Engineer: A phenylalanine on one target helix sits surrounded by side chains from both antibody chains. The target is a polymerase beta nucleotidyltransferase domain-containing protein from Campylobacterota.

Its sequence: MEKYLNCIKELMNQYQKDGIEIIGLFGSVARGDDDIGSDIDIAYKINYDKFFSIYKDGFSQILRLEEIKEELQKRLHKKVDFVPFNEKIKNEIIYI

The starting antibody Fv: VH: QVQLVESGGGVVQPGRSLRLSCASSGFTYSNSLTHWVRQPPGKGLEWVAFIGFDEYPQYYSDSVKGRFTISRDNSKNTVYLQMNSLRAEDTALYYCAREYIDSATRAYRMYWGQGTLVTVSS VL: EIVLTQSPSSLSASVQDRVTITCRASQVTDTAIAWFQQKPGKAPKLLIYATNRLQSGVPSRFRGSGSGTDFTLTISSLQPEDFATYYCQQQYTYPYTFGGGTKVDIK

Computed backbone of the complex, before any changes:
Amino acid sequence: MEKYLNCIKELMNQYQKDGIEIIGLFGSVARGDDDIGSDIDIAYKINYDKFFSIYKDGFSQILRLEEIKEELQKRLHKKVDFVPFNEKIKNEIIYI
Amino acid sequence: QVQLVESGGGVVQPGRSLRLSCASSGFTYSNSLTHWVRQPPGKGLEWVAFIGFDEYPQYYSDSVKGRFTISRDNSKNTVYLQMNSLRAEDTALYYCAREYIDSATRAYRMYWGQGTLVTVSS
Amino acid sequence: EIVLTQSPSSLSASVQDRVTITCRASQVTDTAIAWFQQKPGKAPKLLIYATNRLQSGVPSRFRGSGSGTDFTLTISSLQPEDFATYYCQQQYTYPYTFGGGTKVDIK
């Protein structure tokens, strides 16, 4: 788990420049009951003023989120579930 | 495959309310964007409302702003349109449209439902 | 709000004709123009997004072009299944807006 947090911390400043804030990890990796086949669940928030000033249409907005997910998968060497923050996961997030 | 189904349309008197639903099946994408688009009988398309990835941001056409509210429930894979203070000019076939990128192919996709009819008349 | 003016409002053409539909924006929209096809009794179908990107599964006879305020949809060889109404939409800024539509009838 700590190796994933360190890797994500190296990347999160560049995403924040686009208006994407990584909030933390949740799911099996956050609980410590993950295995080699487990996905990494990552929660994000959007600063919409910043994000929509750069990405004007739905295609470019969705593509940017997909690119971030793909970069995280490549760097972490695991499948990543990249999802918006919500109240259901609030109490299980390991915040970064 | 992917399907979108609108529901909740009907015939109502002016000043009344309706709630439309747009249920998705065949995919579960929290990273999708949803629009409502309406078409009055025999007329062109009119964009109505938008909801972002996590319920924000929400945007509305000037014709419905203050009367309509869009919302989403990702656990049910459903988007709603609450329509208050309905007027005769709100009579239309209401479509939902969802856009996303297929992660496996990187293909941009937009899906539309078949629409639900709202008729506002005395 | 950005007003889109589509022309012509309707046209008739023969099979295999080249058809061009124009969409003029009231202000610069970058390249955020989409084109939709709608057949009677059916939901709209996305043809072109980002001015000139062809949606998956759309025949290559459809082509989008343009910049600034002037955009076109071209059908290089009209087919019987292309009988429909076509709409442009700007996706540059909210509220999004549609053009008034162009009805294409086959002679």

Analyst: That residue is F59. Binder residues carry HC or LC for heavy or light chain, target residues have no prefix, and numbering is sequential along each chain. Every structure and outcome here is a computed prediction, with no laboratory measurement behind it.

Engineer: Call the best design so far the parent sequence. LC Y94 in CDR-L3 rests against F52. What does LC Y94→L do?

Analyst: It is predicted to be tolerated, and the parent sequence stays. Leucine still meets F52, suggesting this contact needs no aromatic ring. Elsewhere, HC D54 loses its hydrogen bond to Y48.

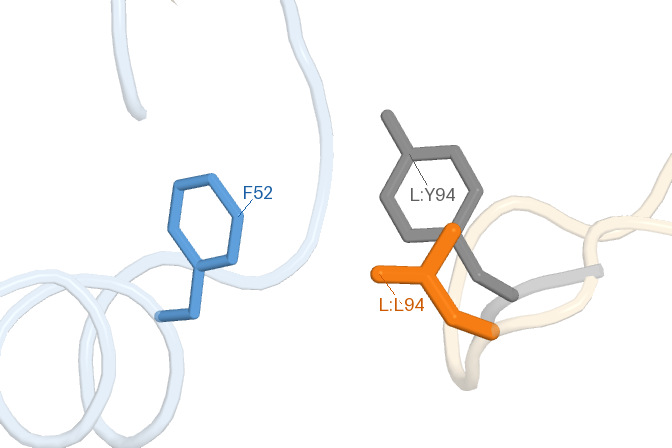
LC Y94→L beside F52, with the old side chain gray, the new one orange and the target blue. The close-ups each come from a single predicted structure, whose polar contacts are dashed; the text follows the consensus of the predictions, so the two can differ.

Engineer: HC R106 in CDR-H3 lies against E70 and forms a salt bridge with it. What about HC R106→K?

Analyst: The variant ranks about level and is not kept. Lysine bridges to both E66 and E70, while HC S103 loses its hydrogen bond to E66. Either positive side chain seems to suit this acidic patch.

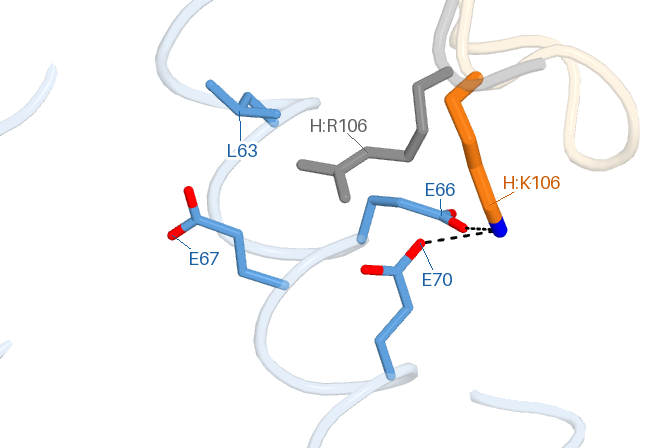
HC R106→K with L63, E66, E67 and E70.

Engineer: And HC P57→A, in CDR-H2, where proline touches Y48 and F52?

Analyst: That ranks higher and becomes the parent sequence. Alanine retains only Y48, while HC D54 leaves P84 and HC Y56 loses a backbone hydrogen bond to Y48. These losses don't explain the gain, though removing proline may let the loop relax.

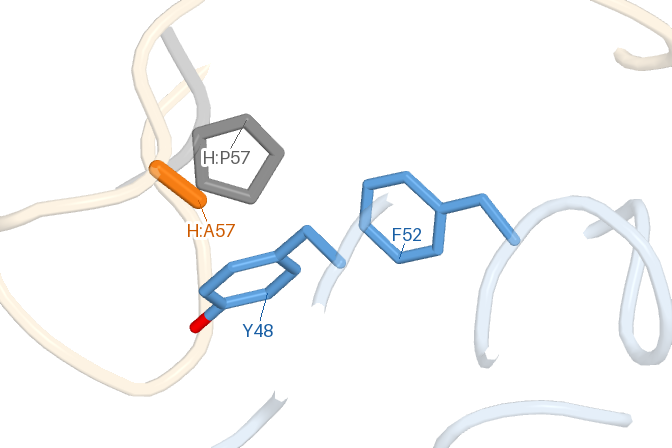
HC P57→A with Y48 and F52.

Engineer: Back at the CDR-L3 tyrosine on F52, how does LC Y94→H fare?

Analyst: The ranking hardly moves, so tyrosine stays. Histidine only grazes F52, which suggests this contact contributes little.

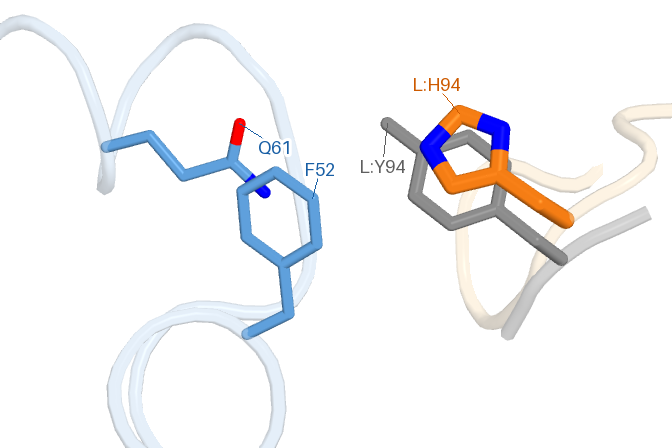
LC Y94→H with F52 and Q61.

Engineer: The framework residue LC Y49 leans on F59. What happens with LC Y49→W?

Analyst: It is predicted to be severely damaging and is dropped. Tryptophan still reaches F59, but LC R53 no longer does. LC Q91 also leaves D57, and HC S103 loses its bond to E66. The larger ring probably crowds its neighbours.

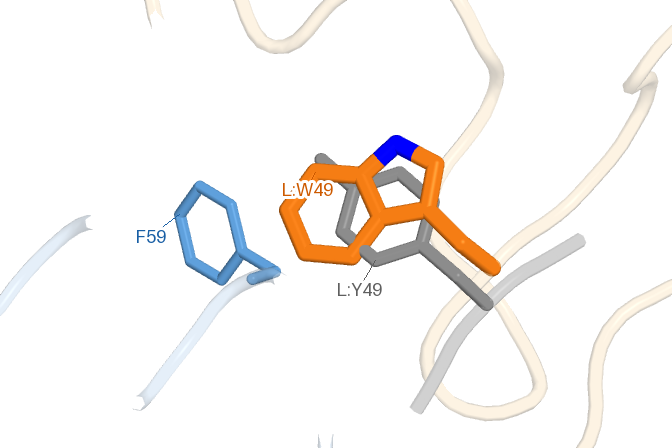
LC Y49→W with F59.

Engineer: Consider HC F50→Y/HC Y59→G/HC I101→V/LC Y49→S. The first two positions, in CDR-H2, touch F52. HC I101 in CDR-H3 meets F59, I62, L63 and E66, and LC Y49 meets F59.

Analyst: This variant ranks far lower and is discarded. It cannot be placed reliably on the target, so its contacts are unknown. Shrinking several side chains may strip cover from F52 and F59, but no single replacement can be blamed.

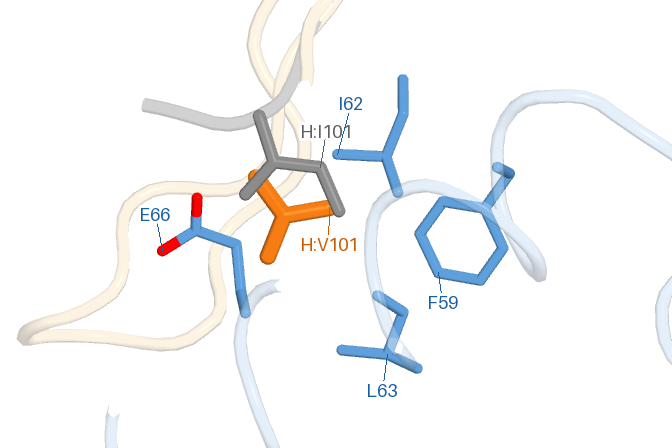
HC I101→V with F59, I62, L63 and E66.

Engineer: LC Y92 in CDR-L3 lies along K56. What of LC Y92→N?

Analyst: It is predicted to be tolerated, leaving the parent sequence as it is. Asparagine scarcely reaches K56, so that packing appears dispensable.

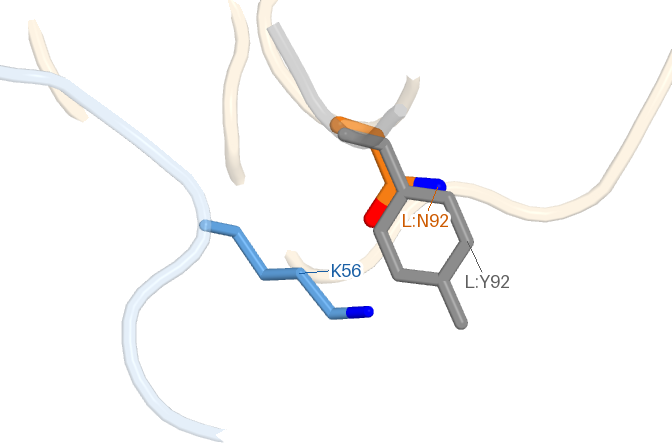
LC Y92→N with K56.

Engineer: Take HC D54→G/HC Y100→T/HC R106→K/LC Y96→W. HC D54 in CDR-H2 touches and hydrogen-bonds to Y48, and HC R106 pairs with E70. HC Y100 in CDR-H3 brushes I62, while LC Y96 in CDR-L3 skims K56, D57, G58 and Q61.

Analyst: Together they rank lower, and none is kept. Glycine gives up Y48 and only grazes P84 and F85, while threonine still brushes I62. Lysine touches E66 and pairs with E70, tryptophan finds no consistent partner, and HC E99 leaves I62. Losing the Y48 bond may matter, though this variant doesn't isolate it.

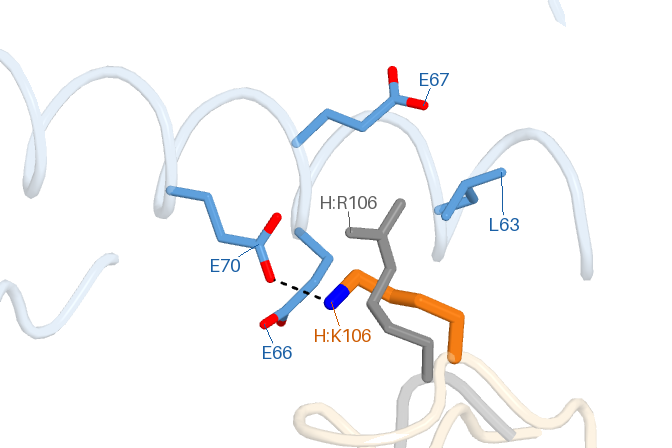
HC R106→K with L63, E66, E67 and E70.

Engineer: HC N31 in CDR-H1 hydrogen-bonds to Y44 and the F82 backbone, and sits against Y44 and L65. How about HC N31→D?

Analyst: The prediction is heavy damage, so asparagine stays. Aspartate loses those contacts and merely brushes I62. HC S30 now touches P84, and HC S103 loses its bond to E66. A negative charge is probably unwelcome on this largely hydrophobic surface near acidic E66.

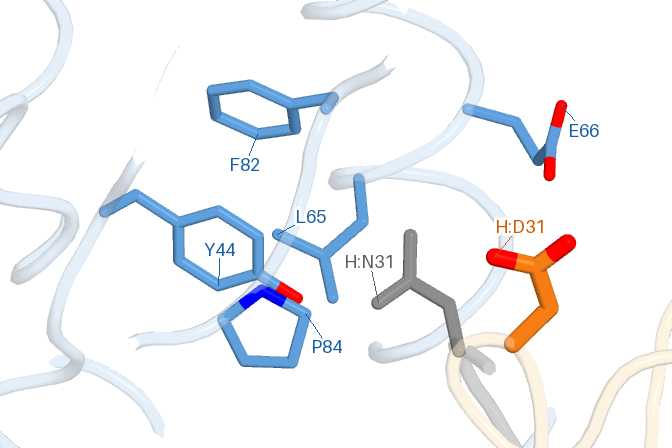
HC N31→D with Y44, L65, E66, F82 and P84.

Engineer: That asparagine also changes in HC N31→S/HC Y59→W/HC S103→T/LC Q91→E. HC Y59 touches F52, HC S103 in CDR-H3 hydrogen-bonds to E66 and K69, and LC Q91 in CDR-L3 meets D57.

Analyst: The combination is predicted to be advantageous and becomes the parent sequence. Tryptophan spans Y48 and F52, and threonine rests on E66 without the old hydrogen bonds. Serine only grazes I62 and E66, as glutamate does K56, D57 and G58. HC Y56 gains F85, and HC E55 bonds to the E87 backbone despite their like charges. Broader aromatic packing may outweigh the lost bonds, but this variant alone cannot assign credit.

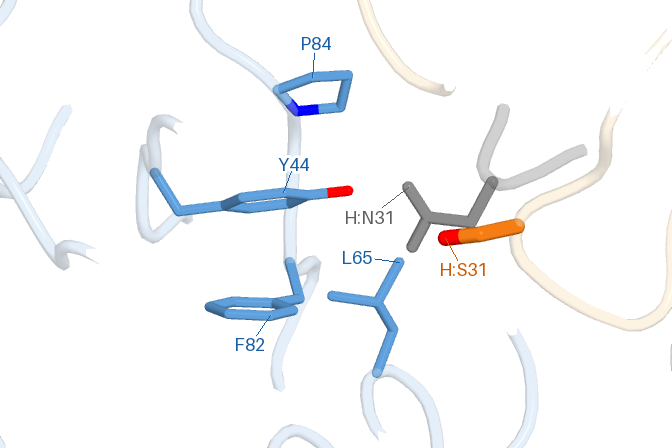
HC N31→S with Y44, L65, F82 and P84.

Engineer: What about HC F53→Y/HC R106→K/HC Y108→I/LC E91→W? HC F53 in CDR-H2 nestles among I46, Q61, I62 and L65, its backbone bonded to Y48. HC R106 now pairs with E67 and E70, HC Y108 in CDR-H3 touches F59, and LC E91 skims K56, D57 and G58.

Analyst: It ranks far lower and is set aside. No dependable arrangement emerges, so contacts can't explain it. A hydroxyl in a mostly hydrophobic pocket or a lost ring beside F59 could be costly, but neither is tested alone.

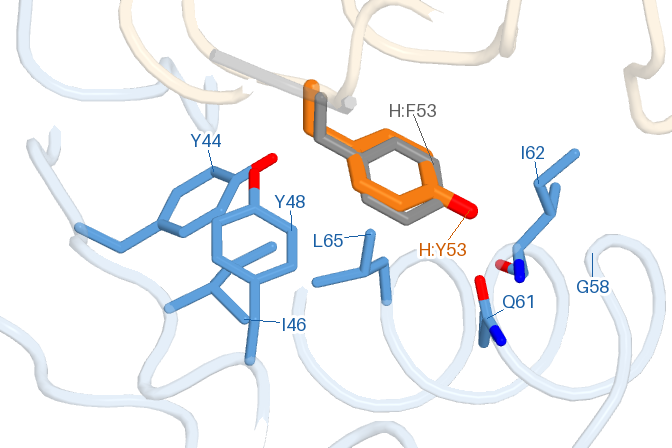
HC F53→Y with I46, Y48, Q61, I62 and L65.

Engineer: HC W59 covers Y48 and F52. What does returning to tyrosine, HC W59→Y, do?

Analyst: The variant ranks lower, so tryptophan remains. Tyrosine reaches only F52, and HC E55 loses its bond to E87. This isolates a benefit from tryptophan, probably because its larger ring spans both target aromatics.

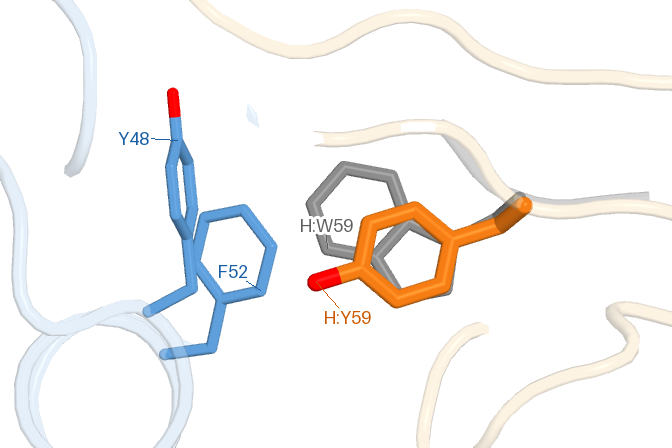
HC W59→Y with Y48 and F52.

Engineer: HC S31 makes glancing contact with I62 and E66. How does HC S31→F compare?

Analyst: It ranks higher and enters the parent sequence. Phenylalanine settles against Y44, L65, E66, K69 and F82. HC S30 gains a hydrogen bond to K69, while HC E55 loses both its bond to E87 and the close approach of like charges. The ring likely fills a surface that serine leaves open, without aspartate's charge.

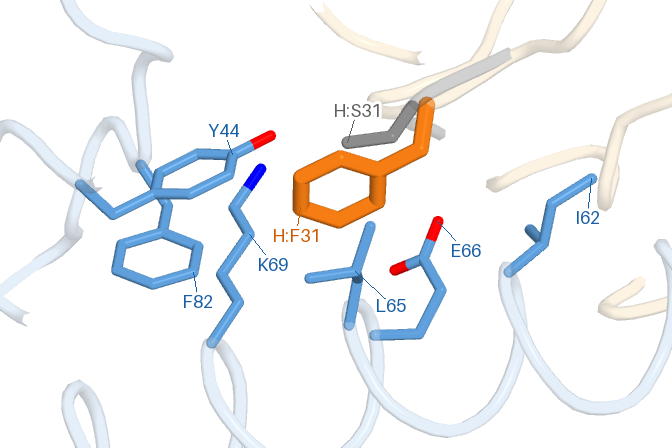
HC S31→F with Y44, L65, E66, K69 and F82.

Engineer: Next door in CDR-H1, HC S30 makes that bond to K69. And HC S30→T?

Analyst: It is predicted to be neutral and isn't adopted. Threonine keeps the bond, so the added methyl group seems immaterial.

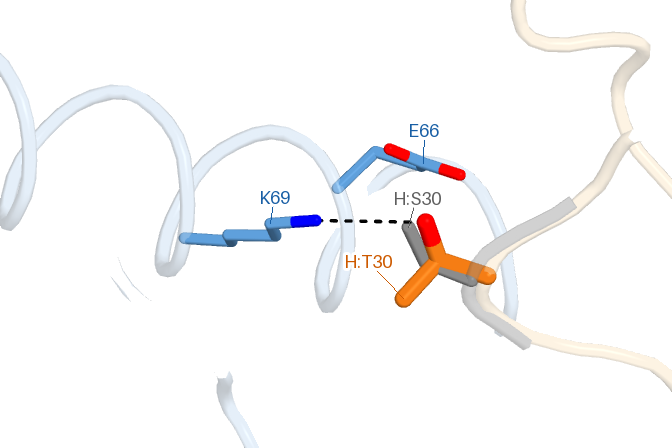
HC S30→T with E66 and K69.

Engineer: LC Y96 now has no consistent target contact. What does LC Y96→R bring?

Analyst: It ranks about the same, and tyrosine stays. Arginine just brushes G58, and LC E91 comes near the like-charged D57. The position appears peripheral.

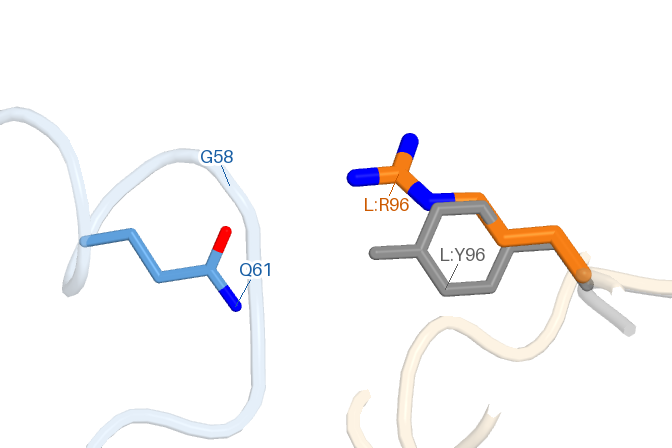
LC Y96→R with G58 and Q61.

Engineer: Which design is best overall?

Analyst: The one carrying HC N31→F/HC P57→A/HC Y59→W/HC S103→T/LC Q91→E. It ranks far higher than the start, and its interface is predicted with confidence.

Its sequence: VH: QVQLVESGGGVVQPGRSLRLSCASSGFTYSFSLTHWVRQPPGKGLEWVAFIGFDEYAQWYSDSVKGRFTISRDNSKNTVYLQMNSLRAEDTALYYCAREYIDTATRAYRMYWGQGTLVTVSS VL: EIVLTQSPSSLSASVQDRVTITCRASQVTDTAIAWFQQKPGKAPKLLIYATNRLQSGVPSRFRGSGSGTDFTLTISSLQPEDFATYYCQQEYTYPYTFGGGTKVDIK

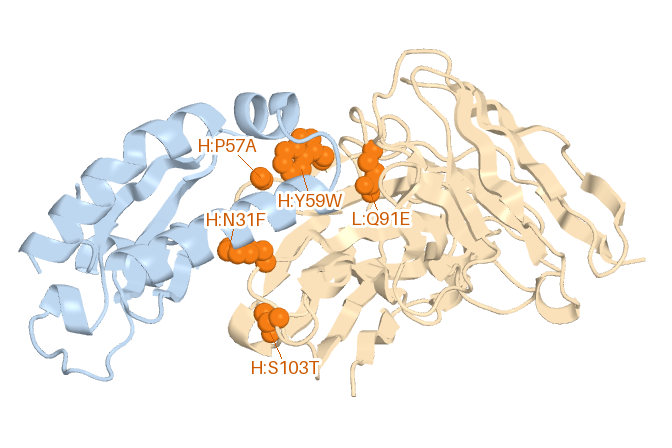
The whole final complex, with the target pale blue, the binder pale orange and side chains that differ from the start as orange spheres.

Engineer: So what does this target want from a binder?

Analyst: The predictions favor aromatic cover for its hydrophobic surfaces: HC F31 against Y44, L65 and F82, and HC W59 across Y48 and F52, with alanine preferred to proline at HC 57. HC F53 sits among I46, I62 and L65, while HC I101, HC Y108, LC Y49 and LC R53 surround F59, though of these only LC Y49 is varied alone. HC D54 supplies a hydrogen bond to Y48, and either arginine or lysine at HC 106 suits E70.

HC 30 and LC 92, 94 and 96 accept the replacements tried. The predictions disfavor aspartate at HC 31, tryptophan at LC 49 and the combination that trims side chains around F52 and F59. Larger rings appear to help where they reach additional target surface without displacing their neighbours.